User: A glycine, with no side chain to cover its backbone, sits in a loop amid the site this nanobody faces. The target is an RNA-binding S4 domain-containing protein from Actinomycetota.

Target: MTSEPVIEVPIHDDAIRLGQLLKLSGVVEDGAEARELIQTGRVSVDGEVETRRAHQVAPGSRVELPGVVLTVVHAGTES

Starting nanobody: QVQLVESGGGLVQAGGSLRLSCAASGNLPKFAIYGWYRQTPGSQRELVATILSRKGKVAGNTNYVDSVKGRFTISGDNAKNTVYLQMSSLKPEDTAVYYCNLRMLYTPGGEAYDYWGQGTQVTVSS

Structure prediction before any mutation:
Amino acid sequence: MTSEPVIEVPIHDDAIRLGQLLKLSGVVEDGAEARELIQTGRVSVDGEVETRRAHQVAPGSRVELPGVVLTVVHAGTES
Amino acid sequence: QVQLVESGGGLVQAGGSLRLSCAASGNLPKFAIYGWYRQTPGSQRELVATILSRKGKVAGNTNYVDSVKGRFTISGDNAKNTVYLQMSSLKPEDTAVYYCNLRMLYTPGGEAYDYWGQGTQVTVSS
């Protein structure tokens, strides 16, 4: 059982670019920080390291980065 | 550096309510996760609830462990740099030391960094 914080990130569209997801979640200060984390291999999407900021992430995906997990959900479900 | 001070713990009967407070001070980061954790003797510290802080504004994505959903609410007061945990419908199994946490998500070393409060005891009697 882990104690890693999980942040649910609701999105209105069918997908969001990974870099925009990090910024929307508030886990980074700006786009430069998001780019650095992604491009240095610190971010995984559904268990696979992703280095492209433009990679599309859909509701139901689990995104891991140092110290936190993001779960992408469809807006209006609040689950 | 950041300091976190919890308050509001105590003894309460089952079904009762308490509100915990966590006052944050020092050089607070623009982006962080505030969290409440709890721990009983001999167990790992368990995450209870989280809330995101952006640009000194505590208002955002919240998350709760399943066992407290619908009973606990995490919130914040930006003017006071304070995060709250409103606990209602308390059960004896909620008895624990509750810790406030502030997690900085990206540091120069590329790792998260945690600040912890001293803890406040919550005891729920049956």
């Amino acid at each position: 059982m882990t104690s890693e914080p999980v942040i649910e990130v609701p999105i209105h569209d069918d997908a969001i670019r990974l870099g925009q997801l990090l910024k929307l979640s508030g886990v980074v200060e700006d786009g430069a920080e998001a780019r650095e984390l992604i491009q240095t291999g610190r971010v995984s999407v559904d268990g696979e390291v992703e280095t492209r900021r433009a990679h599309q992430v859909a509701p139901g995906s689990r995104v891991e980065l140092p110290g936190v997990v993001l779960t992408v959900v469809h807006a209006g479900t609040e689950s | 550096q950041v300091q976190l001070v919890e308050s509001g713990g105590g003894l309460v009967q089952a079904g009762g309510s308490l509100r915990l407070s966590c006052a944050a001070s020092g050089n607070l980061p623009k982006f962080a996760i505030y969290g409440w954790y709890r721990q009983t003797p001999g167990s790992q510290r368990e995450l209870v609830a989280t809330i995101l802080s952006r640009k000194g504004k505590v208002a955002g994505n919240t998350n709760y462990v399943d066992s407290v959903k619908g009973r606990f609410t995490i919130s914040g007061d930006n003017a006071k740099n304070t995060v709250y945990l409103q606990m209602s419908s308390l059960k004896p199994e909620d008895t624990a030391v509750y810790y406030c946490n502030l997690r900085m998500l990206y540091t120069p070393g590329g790792e998260a960094y945690d600040y912890w409060g001293q803890g406040t005891q919550v005891t729920v009697s049956s």

How should I read mutations to this binder?

Expert: That glycine is target G26, with both chains numbered sequentially rather than by an antibody scheme. Each step is compared with the baseline, the best design so far. All structures and outcomes here are predictions, and real binding may differ.

User: Binder F31 in CDR1 rests on target G26, V28 and E29, and L105 in CDR3 on target V27. If we introduce F31M and L105N, should we expect improvement?

Expert: No, expect a decline, with no reliable binding pose. Losing an aromatic ring and making a nonpolar contact polar could each hurt.

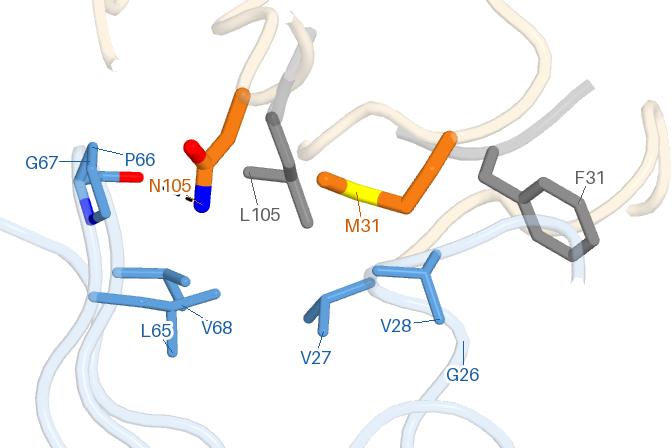
F31M and L105N near target G26, V27 and V28, with old side chains gray, new ones orange and target residues blue. Each close-up shows one of several predicted models, with close polar atoms joined by dashes; the description keeps to bonds found in a majority of the models.

User: Binder R54 in CDR2 lies against target G26. Would R54V compromise the hold?

Expert: Yes, probably, and the predicted placement becomes uncertain. Short, branched valine may lack arginine's reach.

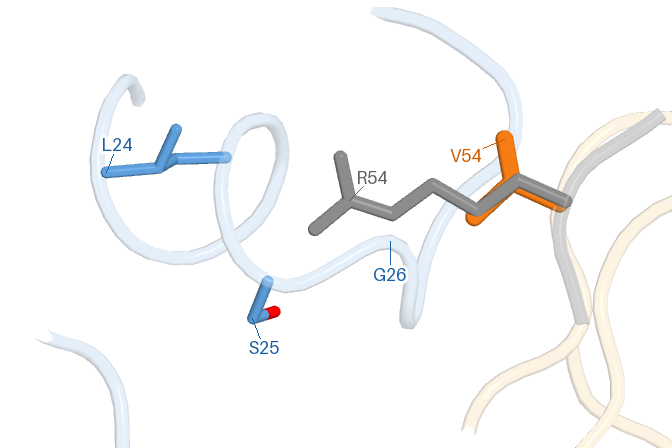
R54V, laid onto the earlier pose, near target L24, S25 and G26.

User: In CDR3, G109 grazes target R42, and A112 grazes target P66 and G67. Does pairing G109N with A112Q weaken binding?

Expert: Yes, it is predicted to, leaving no dependable pose. Larger side chains might crowd or reshape the loop, though such faint contacts explain little.

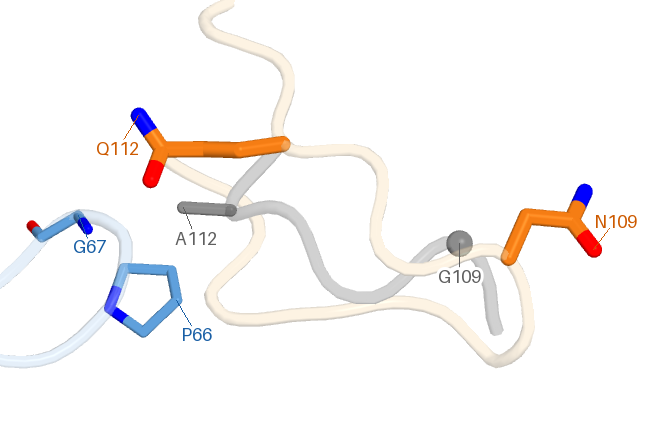
G109N and A112Q with target P66 and G67.

User: L52 in CDR2 packs against target G26. Tell me whether L52I affects binding.

Expert: It doesn't appear to in the prediction, so leucine stays. Isoleucine adds target I7, and the binder gains contacts with target P5 and T2. These may be offset by F31 leaving target V28 and binder R103 losing its salt bridge to target E4.

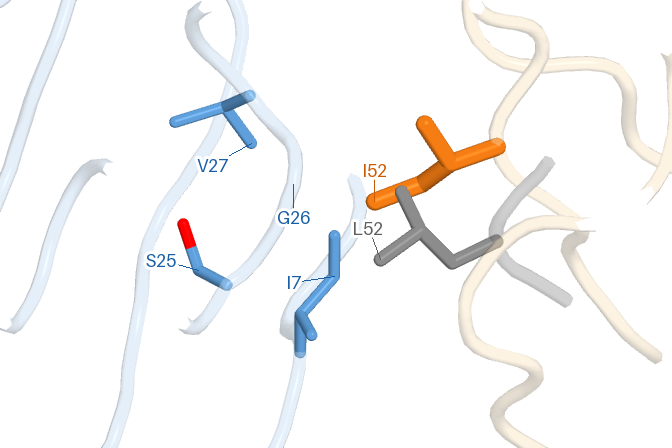
L52I beside target I7 and G26.

User: If we introduce L52P at that same G26 contact, should we expect improvement?

Expert: No, expect a decline, without a settled pose. Proline restricts the backbone and may distort CDR2.

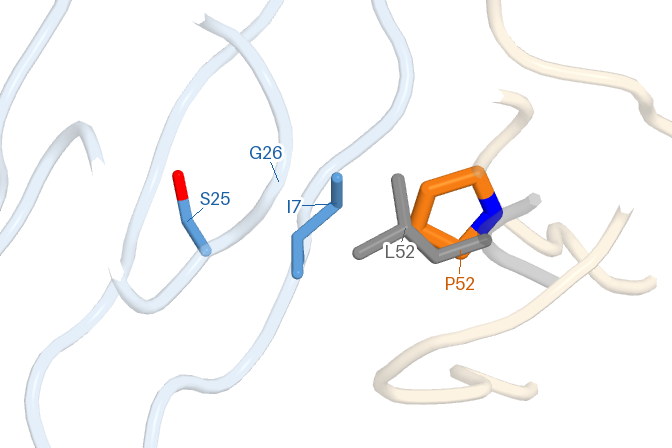
L52P near target I7, S25 and G26.

User: Would L52Q, replacing that leucine with a polar residue, compromise the hold?

Expert: Unlikely; the predicted hold tightens, and L52Q enters the baseline. Glutamine packs on target I7 and hydrogen-bonds to the backbone of target S25 and G26. Its amide seems to satisfy exposed backbone groups that leucine can only cover.

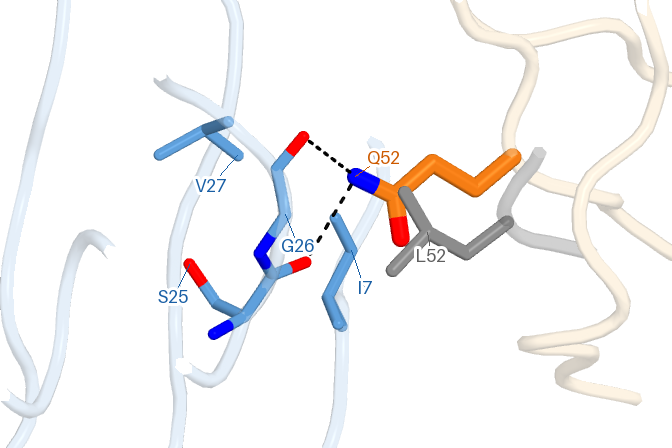
L52Q with target I7, S25 and G26.

User: Binder L105 now leans on target V68. Does L105I weaken binding?

Expert: Yes, the prediction is weaker, although isoleucine touches both target V27 and V68. The contacts don't explain it; branching next to the backbone may suit this loop poorly.

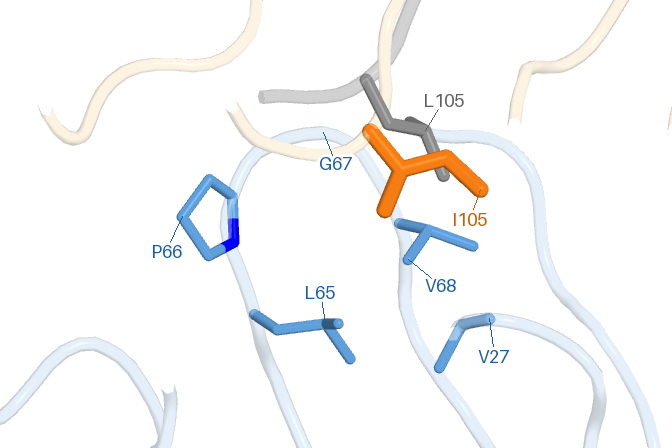
L105I near target V27 and V68.

User: Q52 touches target I7 and bonds to the S25 and G26 backbone. Tell me whether Q52D affects binding.

Expert: It seems to: predicted binding weakens sharply, and no pose is trustworthy. Aspartate is shorter, charged and unable to donate hydrogen bonds, probably a poor match for backbone carbonyls.

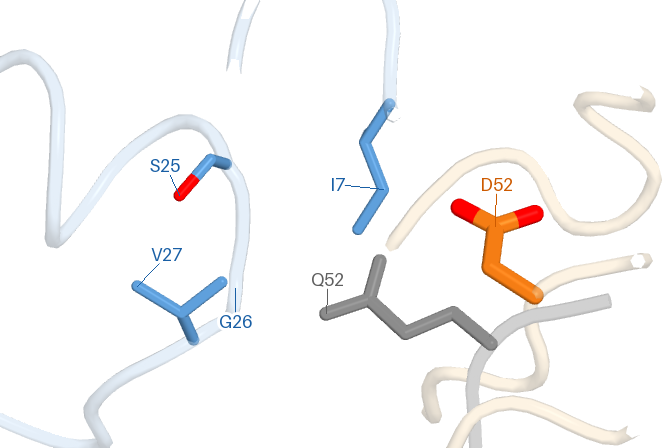
Q52D near target I7, S25 and G26.

User: I33 in CDR1 packs on target P5 and V68. Y106 in CDR3 touches target L37 and bonds to the V27 backbone. Should we expect improvement from I33E with Y106L?

Expert: No, expect a steep decline and no reliable pose. A charge against a nonpolar patch is a plausible cause, but so is losing the tyrosine.

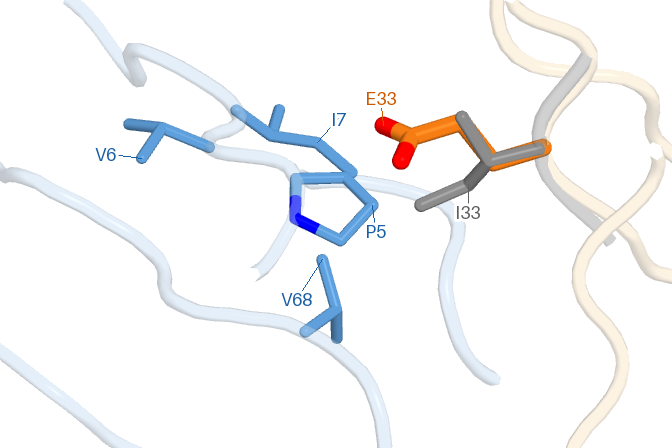
I33E, laid onto the earlier pose, near target P5, I7 and V68.

User: K30 in CDR1 forms a salt bridge with target E29. Would K30Y compromise the hold?

Expert: Yes, the predicted hold loosens. Tyrosine only brushes E29, suggesting that this acidic edge prefers a positive partner.

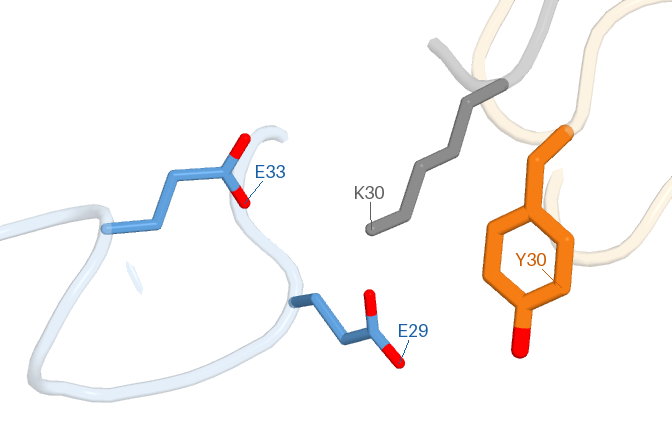
K30Y near target E29 and E33.

User: Does I33V, trimming the side chain on target P5 and V68, weaken binding?

Expert: Yes, it is expected to. Valine keeps P5 but loses V68, so one carbon of reach seems to matter. New contacts from framework Y37 and N63 to target S3 and V6 don't compensate.

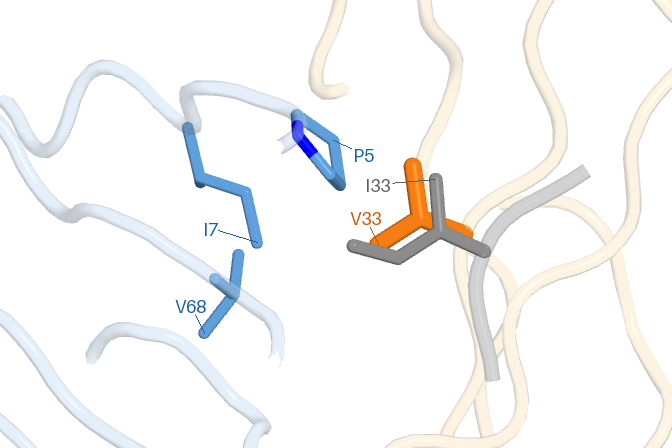
I33V near target P5 and V68.

User: F31 now touches target V27, V28 and E29, while I33 covers P5 and V68. Tell me whether F31Y with I33H affects binding.

Expert: It seems to: predicted binding drops greatly, with no clear pose. Both add polar groups near nonpolar surface, though their effects can't be separated.

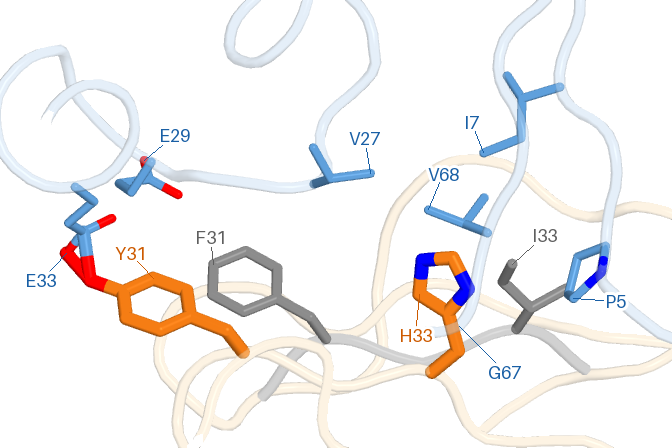
F31Y and I33H near target P5, V27, E29 and V68.

User: Q52 meets target I7, S25 and G26, and Y106 meets target V27 and L37. If we introduce Q52R and Y106S, should we expect improvement?

Expert: No, expect a large decline and an uncertain placement. Arginine may be too long for glutamine's niche, while serine gives up the ring against L37. Either could be responsible.

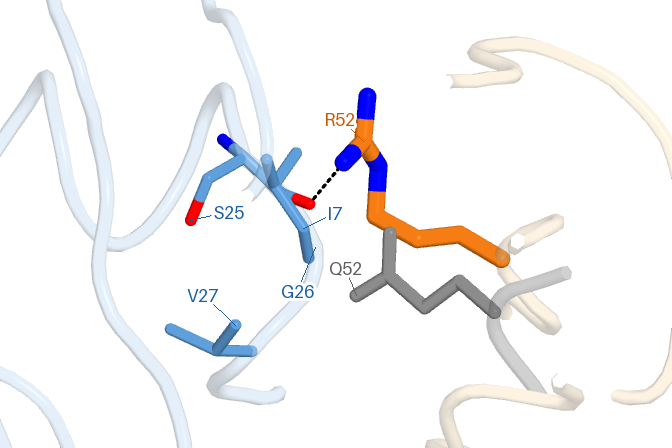
Q52R near target I7, S25 and G26.

User: Would K30S with Q52F, changing the partners of target E29 and of I7, S25 and G26, compromise the hold?

Expert: Yes, severely in the prediction, which finds no convincing pose. Serine cannot form the salt bridge, nor phenylalanine the hydrogen bonds, so both may contribute.

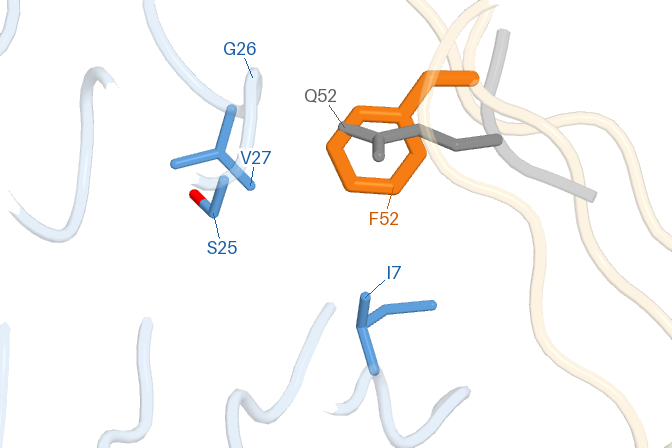
Q52F near target I7, S25 and G26.

User: G110 in CDR3 hardly reaches target P66. Does G110F weaken binding?

Expert: No, it is predicted to strengthen it, and joins the baseline. The ring packs on target E33, E36 and L37, apparently covering unused helix surface, while its backbone bonds to target R42. Binder R54 and Y106 gain hydrogen bonds to the backbone of target L24 and P66, respectively, although L105 leaves V68.

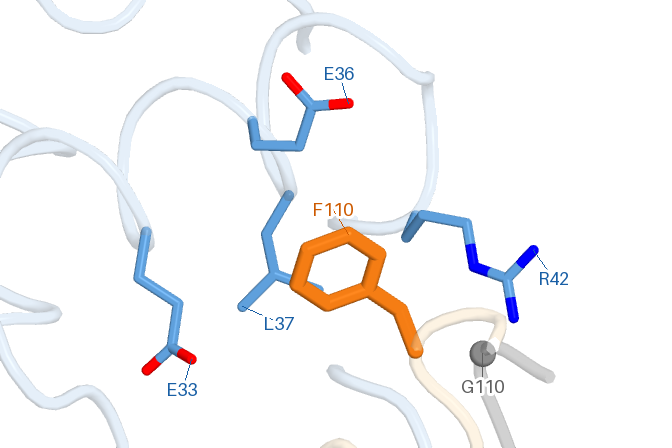
G110F with target E33, E36, L37 and R42, the old binder laid onto the new pose.

User: Y34 in CDR1 has no steady target contact. Tell me whether Y34M affects binding.

Expert: It seems to: predicted binding weakens. Methionine makes no steady contact either, but binder Y106 loses target V27, L37 and P66. Y34 may support CDR3 from within the nanobody.

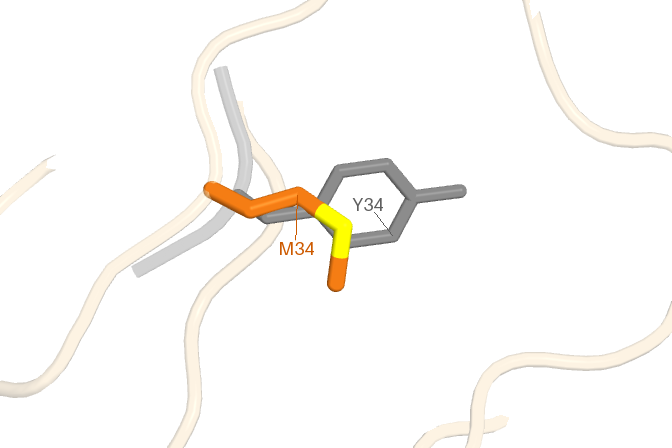
Y34M, with no target residue close enough to draw.

User: I33 still sits on target P5 and V68. If we introduce I33L, should we expect improvement?

Expert: No, expect a decline. Leucine keeps P5 but trades V68 for target I7, and binder Y106 slips off V27. With valine also falling short, shape seems to matter as well as hydrophobicity.

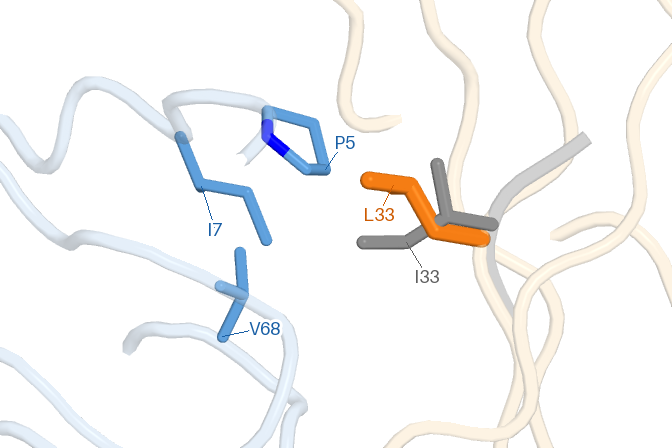
I33L near target P5, I7 and V68.

User: P29 in CDR1 has no steady contact, and L105 now rests on target V27. Would P29S with L105W compromise the hold?

Expert: Unlikely; the predicted hold tightens greatly, and both enter the baseline. Tryptophan packs on target G67 and V68 and bonds to the P66 backbone. Binder F31 shifts from E29 onto I7 and V27, while I33 loses V68 and Q52 its G26 bond. The broad ring with its hydrogen-bond donor is a tempting explanation, but S29, though without steady contact, may help by relaxing CDR1.

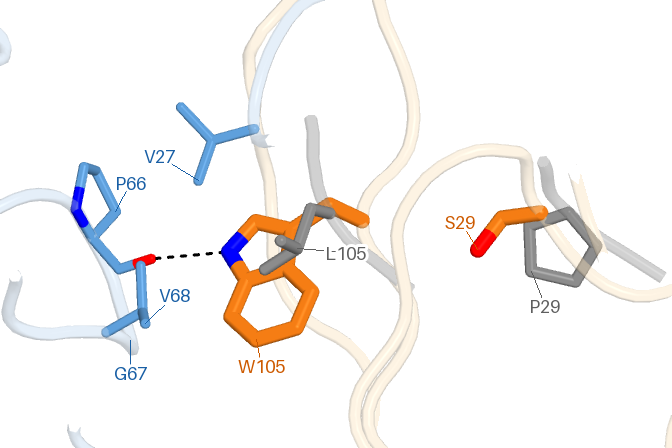
P29S and L105W near target P66, G67 and V68.

User: F31 now nestles among target I7, V27 and V68. Does F31K weaken binding?

Expert: Yes, the predicted loss is large. Lysine turns to target E29 and forms a salt bridge with E33, while binder K30 stops packing on E29. Neither that bridge nor gains elsewhere, such as binder T107 bonding to E33, seem to repay leaving the hydrophobic patch.

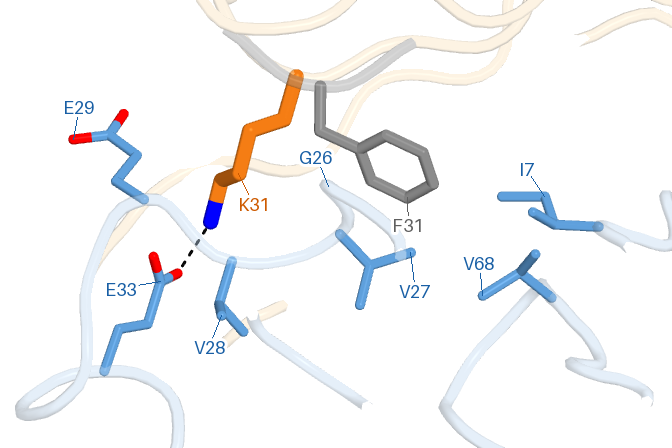
F31K near target I7, V27, E29, E33 and V68.

User: Which design comes out best, and what does this target want?

Expert: The best carries P29S, L52Q, L105W and G110F, with a confidently modelled interface and far better predicted binding than the start.

Final nanobody: QVQLVESGGGLVQAGGSLRLSCAASGNLSKFAIYGWYRQTPGSQRELVATIQSRKGKVAGNTNYVDSVKGRFTISGDNAKNTVYLQMSSLKPEDTAVYYCNLRMWYTPGFEAYDYWGQGTQVTVSS

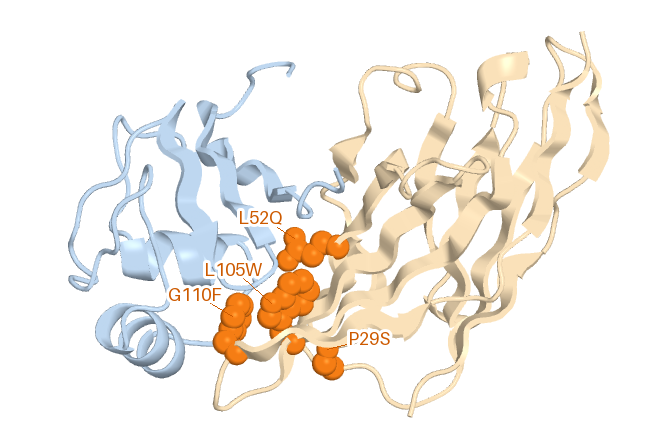
The final complex, target pale blue and binder pale orange, with changed side chains as orange spheres.

The predictions favor nonpolar cover for target P5, I7, V27 and V68, supplied by binder F31 and I33. They also favor large aromatics in CDR3: W105, tried only alongside S29, on target P66 to V68, and F110, which ends up against target V27, L37, L65 and P66.

Polar groups belong where they have partners. Binder position 52 suits a neutral amide that reaches the backbone around target S25, with R54 beside G26. Positive K30 and R103 form salt bridges with target E33 and E4.

The predictions argue against lysine at 31, even close substitutes for isoleucine at 33, proline or aspartate at 52, and trading away K30 or R54. They also favor keeping Y34, which seems to matter without steadily touching the target.